Interviewer: The target is a DUF7344 domain-containing protein from Haladaptatus, possibly just one domain of it: MSHCEWHDKSAQLDAVFHVLSSAYRRRILFELKAGRLRVSEASRRLAAEYGDDRDRIELALYTIHLPKLDDLEFIEWHSDSDEIRRGAQFEEVRLVLDGLN

The starting design is a 75-residue minibinder: MSRKERENAARAKRILKLLRRLLRRAKKKAERAGEDSSIYEERLEELEEIEKKNGYGGSSSLYKALKAFVRRIFA

How does it sit?

Designer: Its first helix runs along the target's helix from Asp55 to Thr63 and reaches Trp77 and Ser79. Binder Ile15, Leu18, Leu19 and Leu22 form a nonpolar face, while Arg21 and Arg25 pair with target aspartates. The third helix adds contacts around target Leu59 and Thr63. All structures and binding effects here are computed predictions, not measurements.

Interviewer: What does Leu19 to Lys do?

Designer: Leu19 rests against target Leu59. The edit gives a far better predicted binder, which becomes the running best. Lysine keeps that contact, while binder Arg3 gains a hydrogen bond to target His78 and Arg11 settles against target Tyr62 and Ser79. Other contacts lapse, so the helix may be seated differently, but the size of the gain is unexplained.

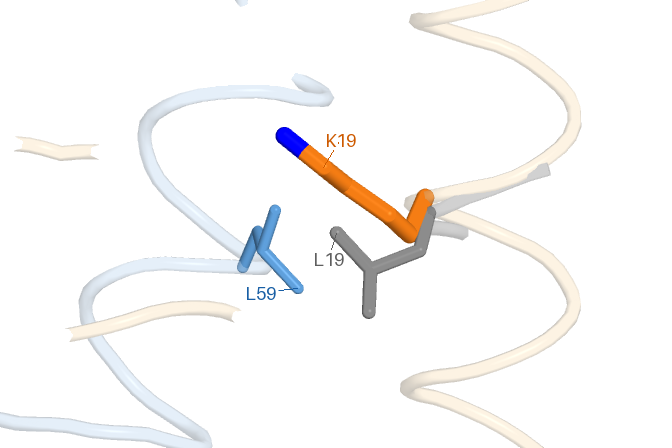
Leu19 to Lys beside target Leu59, with the old side chain gray, the new one orange and target residues blue. Only one of the repeated predictions is pictured each time, with dashes for its possible hydrogen bonds; the text follows the consensus of the predictions, so the two can differ.

Interviewer: And Glu7 to Leu, Ile15 to Val and Lys67 to Arg together?

Designer: Glu7 only grazes target Trp77, His78 and Ser79; Ile15 touches Leu59, Tyr62 and Thr63; Lys67 touches Thr63. Computed binding goes up, and all three carry forward. Leu7 lies against target His78, Ser79 and Asp80, Val15 keeps Tyr62 and Thr63, and Arg67 hydrogen-bonds to Thr63's backbone. Binder Tyr63 also bonds to target Tyr62's backbone. Removing an acid near target Asp80 may help, though no edit can take sole credit.

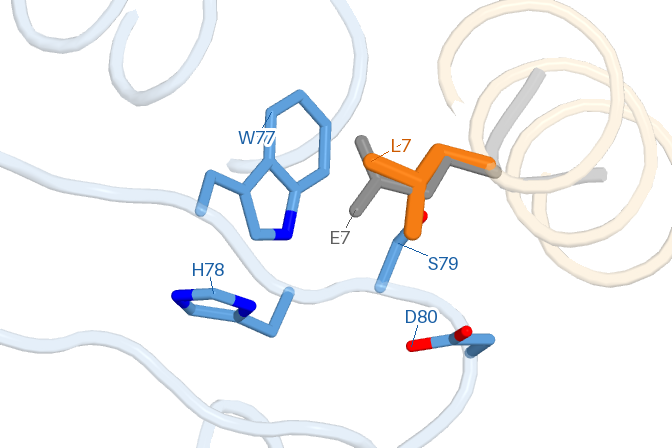
Glu7 to Leu with target Trp77, His78, Ser79 and Asp80.

Interviewer: What about Arg3 to Glu?

Designer: Arg3 hydrogen-bonds to target His78. Reversing the charge is predicted to be harmless but no help, so arginine stays. Glutamate finds no lasting partner, suggesting that the bond contributes little.

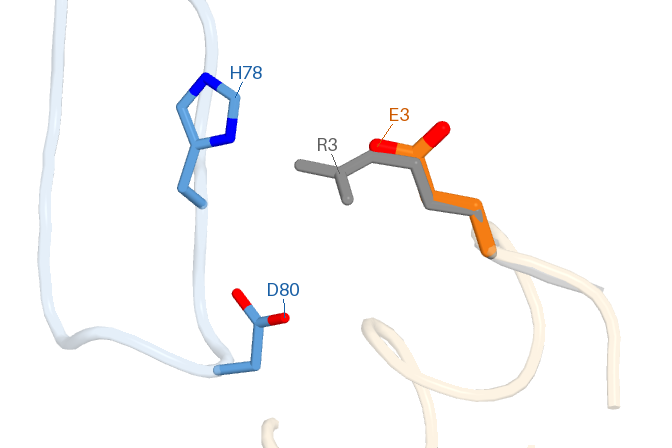
Arg3 to Glu with target His78 and Asp80.

Interviewer: Arg14 to Lys?

Designer: Arg14 forms a salt bridge with target Glu58 and leans on Tyr62. Computed binding holds about level, and the running best stands. Lysine reproduces both contacts, so either long, positive side chain seems to serve.

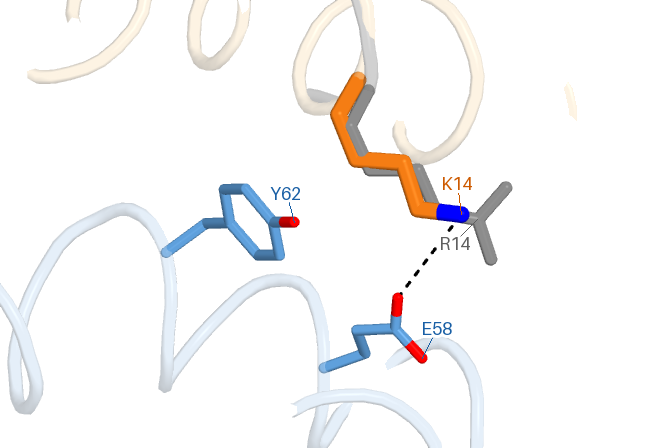
Arg14 to Lys with target Glu58 and Tyr62.

Interviewer: And Arg14 to Gln?

Designer: Starting from those same contacts, this gives a far poorer predicted binder and is dropped. Glutamine still touches target Tyr62, but offers Glu58 only a neutral hydrogen bond, and binder bonds to His78 and Ser79 disappear. Since lysine is tolerated, positive charge is probably what matters.

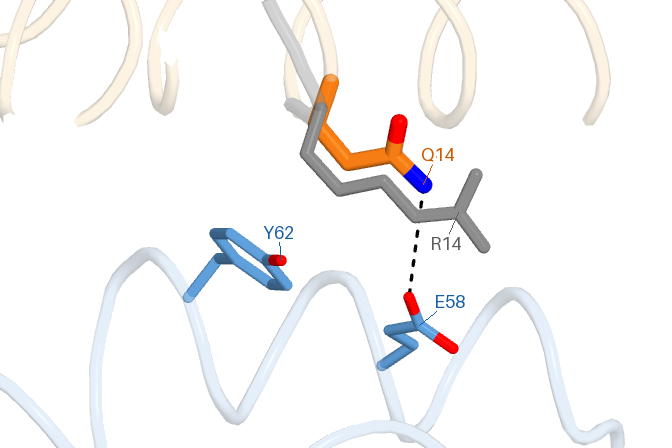
Arg14 to Gln with target Glu58 and Tyr62.

Interviewer: How about Glu31 to Lys, Glu51 to Pro and Phe74 to Asp?

Designer: Neither glutamate has a steady target contact, and Phe74 touches target Ala60. The set is expected to help and becomes the running best. Lys31 and Pro51 make no steady contact either, and Asp74 just brushes target Leu59. Elsewhere, binder Tyr63 gains contact with target Trp77, and Lys19 rests on Leu59. The effect may be indirect; these contacts don't reveal which edit is responsible.

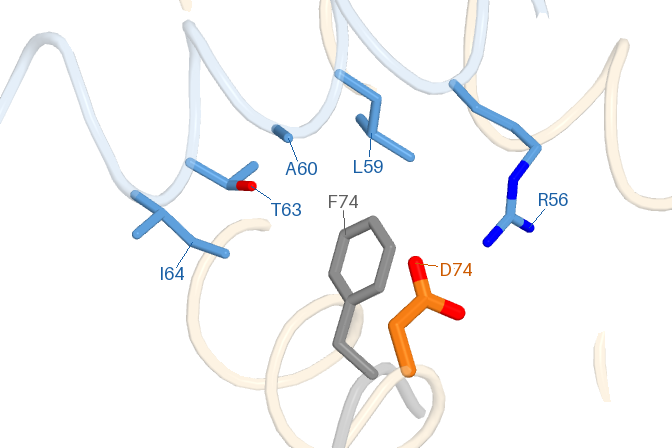
Phe74 to Asp with target Arg56, Leu59, Ala60, Thr63 and Ile64.

Interviewer: Take Lys19 to Arg, Leu22 to Glu and Tyr63 to Phe.

Designer: Lys19 touches target Leu59, and Leu22 covers Asp55, Arg56 and Leu59. Binder Tyr63 bonds to target Tyr62's backbone and touches Trp77. Computed binding goes down sharply, so none is kept. Arg19 retains its contact, Glu22 trades its packing for a salt bridge to target Arg56, and Phe63 keeps Trp77 but loses the hydrogen bond. Lost nonpolar cover and the missing hydroxyl are both plausible causes.

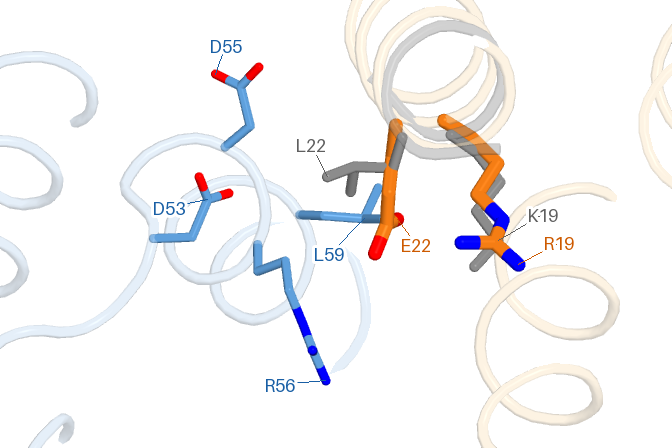
Leu22 to Glu and Lys19 to Arg with target Asp53, Asp55, Arg56 and Leu59.

Interviewer: Leu7 to Phe, Arg11 to Pro and Asp74 to Asn?

Designer: Leu7 sits along target His78 to Asp80. Arg11 lies against target Tyr62 and hydrogen-bonds to Ser79 and Trp77's backbone, while Asp74 skims Leu59. This is a poorer predicted binder and is set aside. Phe7 moves to target Trp77, Pro11 touches Trp77 and Ser79 without hydrogen bonds, and Asn74 has no steady partner. Proline may contribute, since it lacks arginine's donors and strains helices.

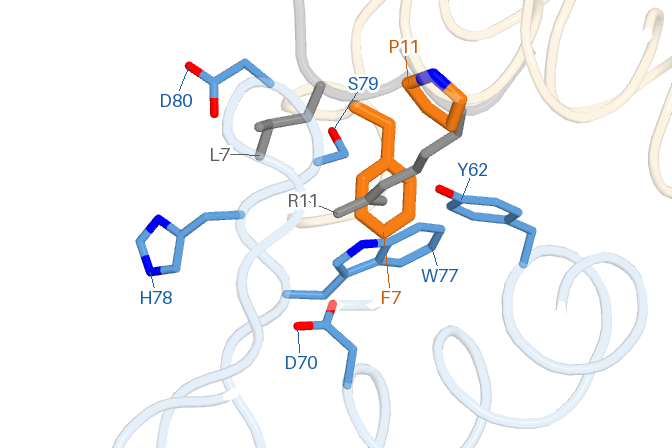
Arg11 to Pro and Leu7 to Phe with target Tyr62, Asp70, Trp77, His78, Ser79 and Asp80.

Interviewer: What happens with Arg3 to His?

Designer: Arg3 has its bond to target His78. The edit is expected neither to help nor to hurt, so arginine remains. Histidine only grazes target Asp80. Like the glutamate result, this suggests a permissive position.

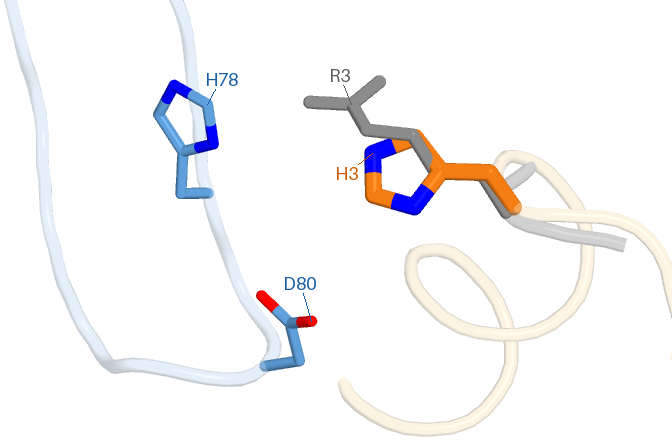
Arg3 to His with target His78 and Asp80.

Interviewer: Leu18 to His, Arg67 to Leu and Arg71 to Thr?

Designer: Leu18 nestles among target Asp55, Glu58 and Leu59. Arg67 bonds to target Thr63's backbone and touches Pro67; Arg71 touches Ile64, near the like-charged Lys68. The combination is predicted to be very harmful and is discarded. His18 hydrogen-bonds to both acids but leaves target Leu59, Leu67 keeps only packing on Thr63, and Thr71 loses contact. The new bonds apparently cannot offset these losses.

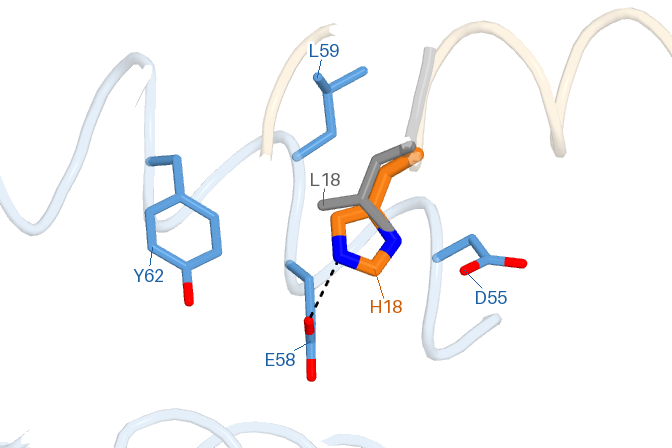
Leu18 to His with target Asp55, Glu58, Leu59 and Tyr62.

Interviewer: Consider Arg21 to Glu, Arg25 to Asn and Tyr63 to Leu.

Designer: Both arginines pair with target Asp55, and Arg25 also with Asp53. Binder Tyr63 engages target Tyr62 and Trp77. Computed binding falls steeply, leaving the running best in place. None of the replacements holds a target contact. Removing positive charge opposite an acidic patch probably costs something, but the lost tyrosine could too.

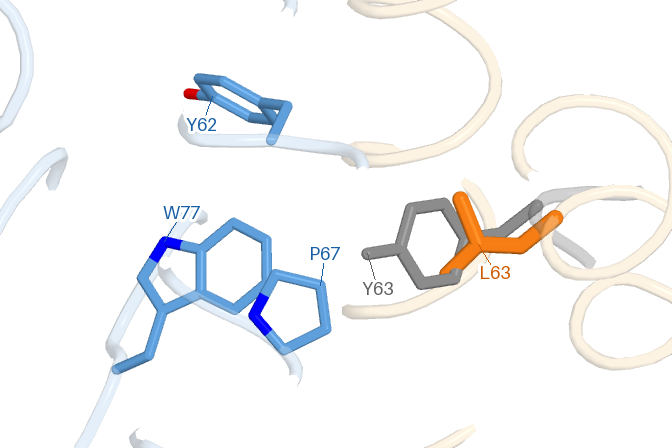
Binder Tyr63 to Leu with target Tyr62, Pro67 and Trp77.

Interviewer: And Leu18 to Lys alone?

Designer: Leu18 contacts target Asp55, Glu58 and Leu59. The edit is expected to hurt, so leucine stays. Lysine keeps those contacts and even adds salt bridges to both acids. Partly burying a charge may cost more than the bridges return, making leucine's nonpolar shape the better fit.

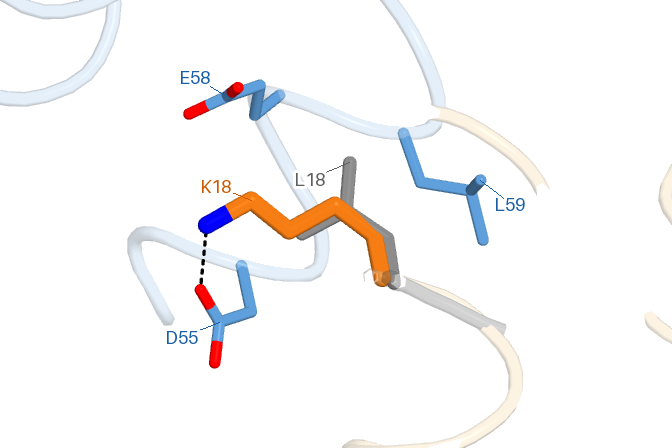
Leu18 to Lys with target Asp55, Glu58 and Leu59.

Interviewer: Ala10 to Ser, Arg11 to Pro and Lys19 to Gln?

Designer: Ala10 touches target Ser79, Arg11 spans Tyr62, Trp77 and Ser79, and Lys19 touches Leu59. The result is a much poorer predicted binder and is not kept. It docks differently, with Ser10 and Pro11 off the target and Gln19 just reaching target Pro67. Proline may disturb the helix, though its effect is not isolated.

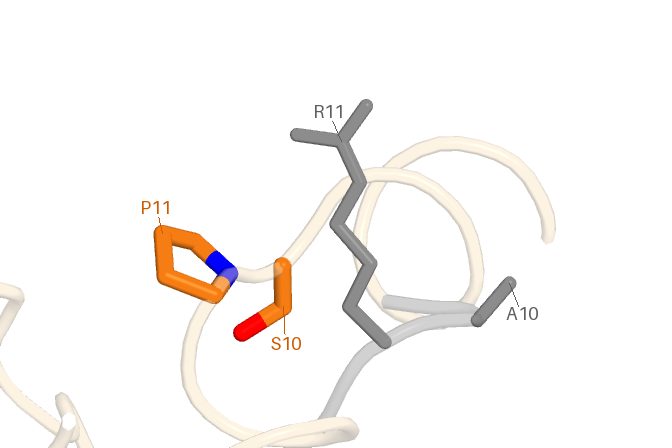
Arg11 to Pro and Ala10 to Ser, with the old binder laid onto the new pose.

Interviewer: What of Arg11 to Gln, Leu18 to Ile and Arg71 to Ser?

Designer: Arg11 hydrogen-bonds to target Trp77 and Ser79, Leu18 sits by Asp55, Glu58 and Leu59, and Arg71 touches Ile64. These edits are expected to hurt badly and are dropped. The pose shifts: Gln11 keeps arginine's packing without its hydrogen bonds, Ile18 adds target Tyr62, and Ser71 loses contact. Those bonds may help fix the pose, though isoleucine's different branching could also matter.

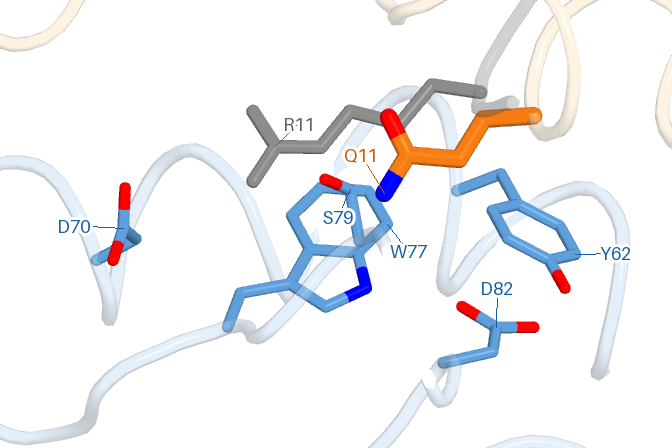
Arg11 to Gln with target Tyr62, Asp70, Trp77, Ser79 and Asp82.

Interviewer: Arg6 to Lys, Leu18 to Glu and Arg21 to His?

Designer: Arg6 pairs with target Asp80, Leu18 lies against Asp55, Glu58 and Leu59, and Arg21 pairs with Asp55. Computed binding drops a long way, and the running best holds. Lys6 has no steady partner, His21 makes only a hydrogen bond to target Asp55, and Glu18 sits close to Asp55 and Glu58. Repulsion among those acids is a likely contributor.

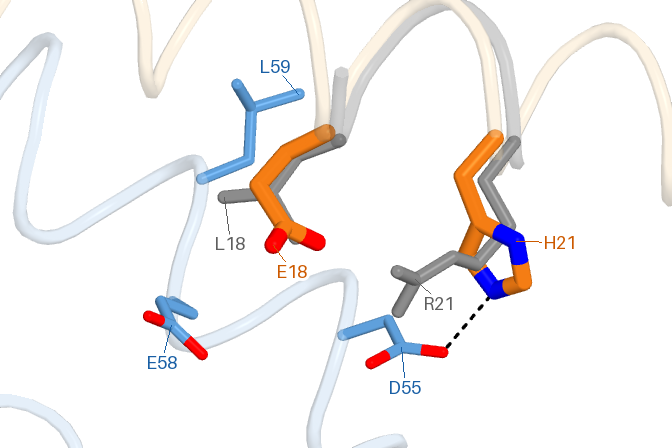
Leu18 to Glu and Arg21 to His with target Asp55, Glu58 and Leu59.

Interviewer: And Leu18 to Tyr, Tyr63 to Glu and Arg67 to Lys?

Designer: Leu18 occupies its spot beside target Leu59, while binder Tyr63 and Arg67 bond to the backbones of target Tyr62 and Thr63. This is predicted to be strongly harmful and is rejected. No reliable docking emerges, so there are no contacts to interpret. Crowding at position 18 and lost backbone bonds are only guesses.

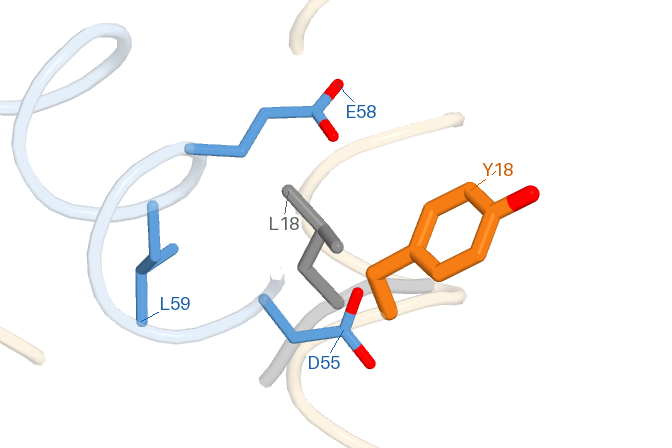
Leu18 to Tyr laid onto the earlier design's pose, with target Asp55, Glu58 and Leu59.

Interviewer: Which design comes out best overall?

Designer: The one carrying Glu7 to Leu, Ile15 to Val, Leu19 to Lys, Glu31 to Lys, Glu51 to Pro, Lys67 to Arg and Phe74 to Asp. It is a far better predicted binder than the start, with a confidently modelled interface: MSRKERLNAARAKRVLKLKRRLLRRAKKKAKRAGEDSSIYEERLEELEEIPKKNGYGGSSSLYKALRAFVRRIDA

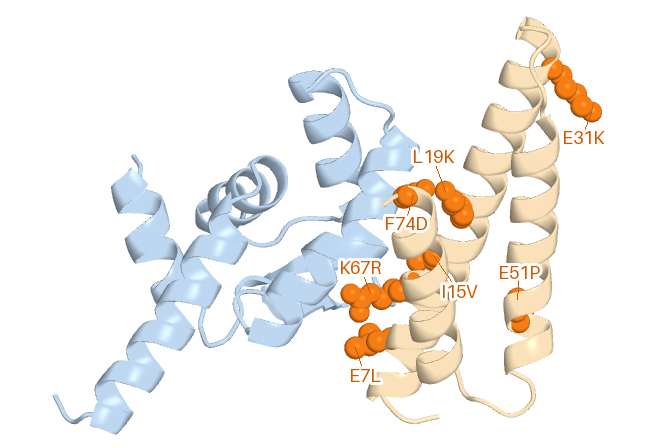
The whole final complex, target pale blue and binder pale orange, with side chains that differ from the start as orange spheres.

Interviewer: What does this target want from a binder?

Designer: The predictions favor nonpolar packing around target Leu59, bordered by positive side chains facing its acids. Single edits give the clearest evidence: binder position 14 wants arginine or lysine opposite target Glu58, 18 prefers leucine to lysine, 19 prefers lysine to leucine, and 3 is flexible.

Combined edits suggest keeping binder Leu7, Val15 and Leu22 for packing, Arg21 and Arg25 for target Asp53 and Asp55, and Arg11, Tyr63 and Arg67 for hydrogen bonds to the target's backbone. The predictions argue against losing the charge at 14 and, less directly, against proline at 11 or acids at 18, 21 and 22. Extra salt bridges alone do not ensure better predicted binding.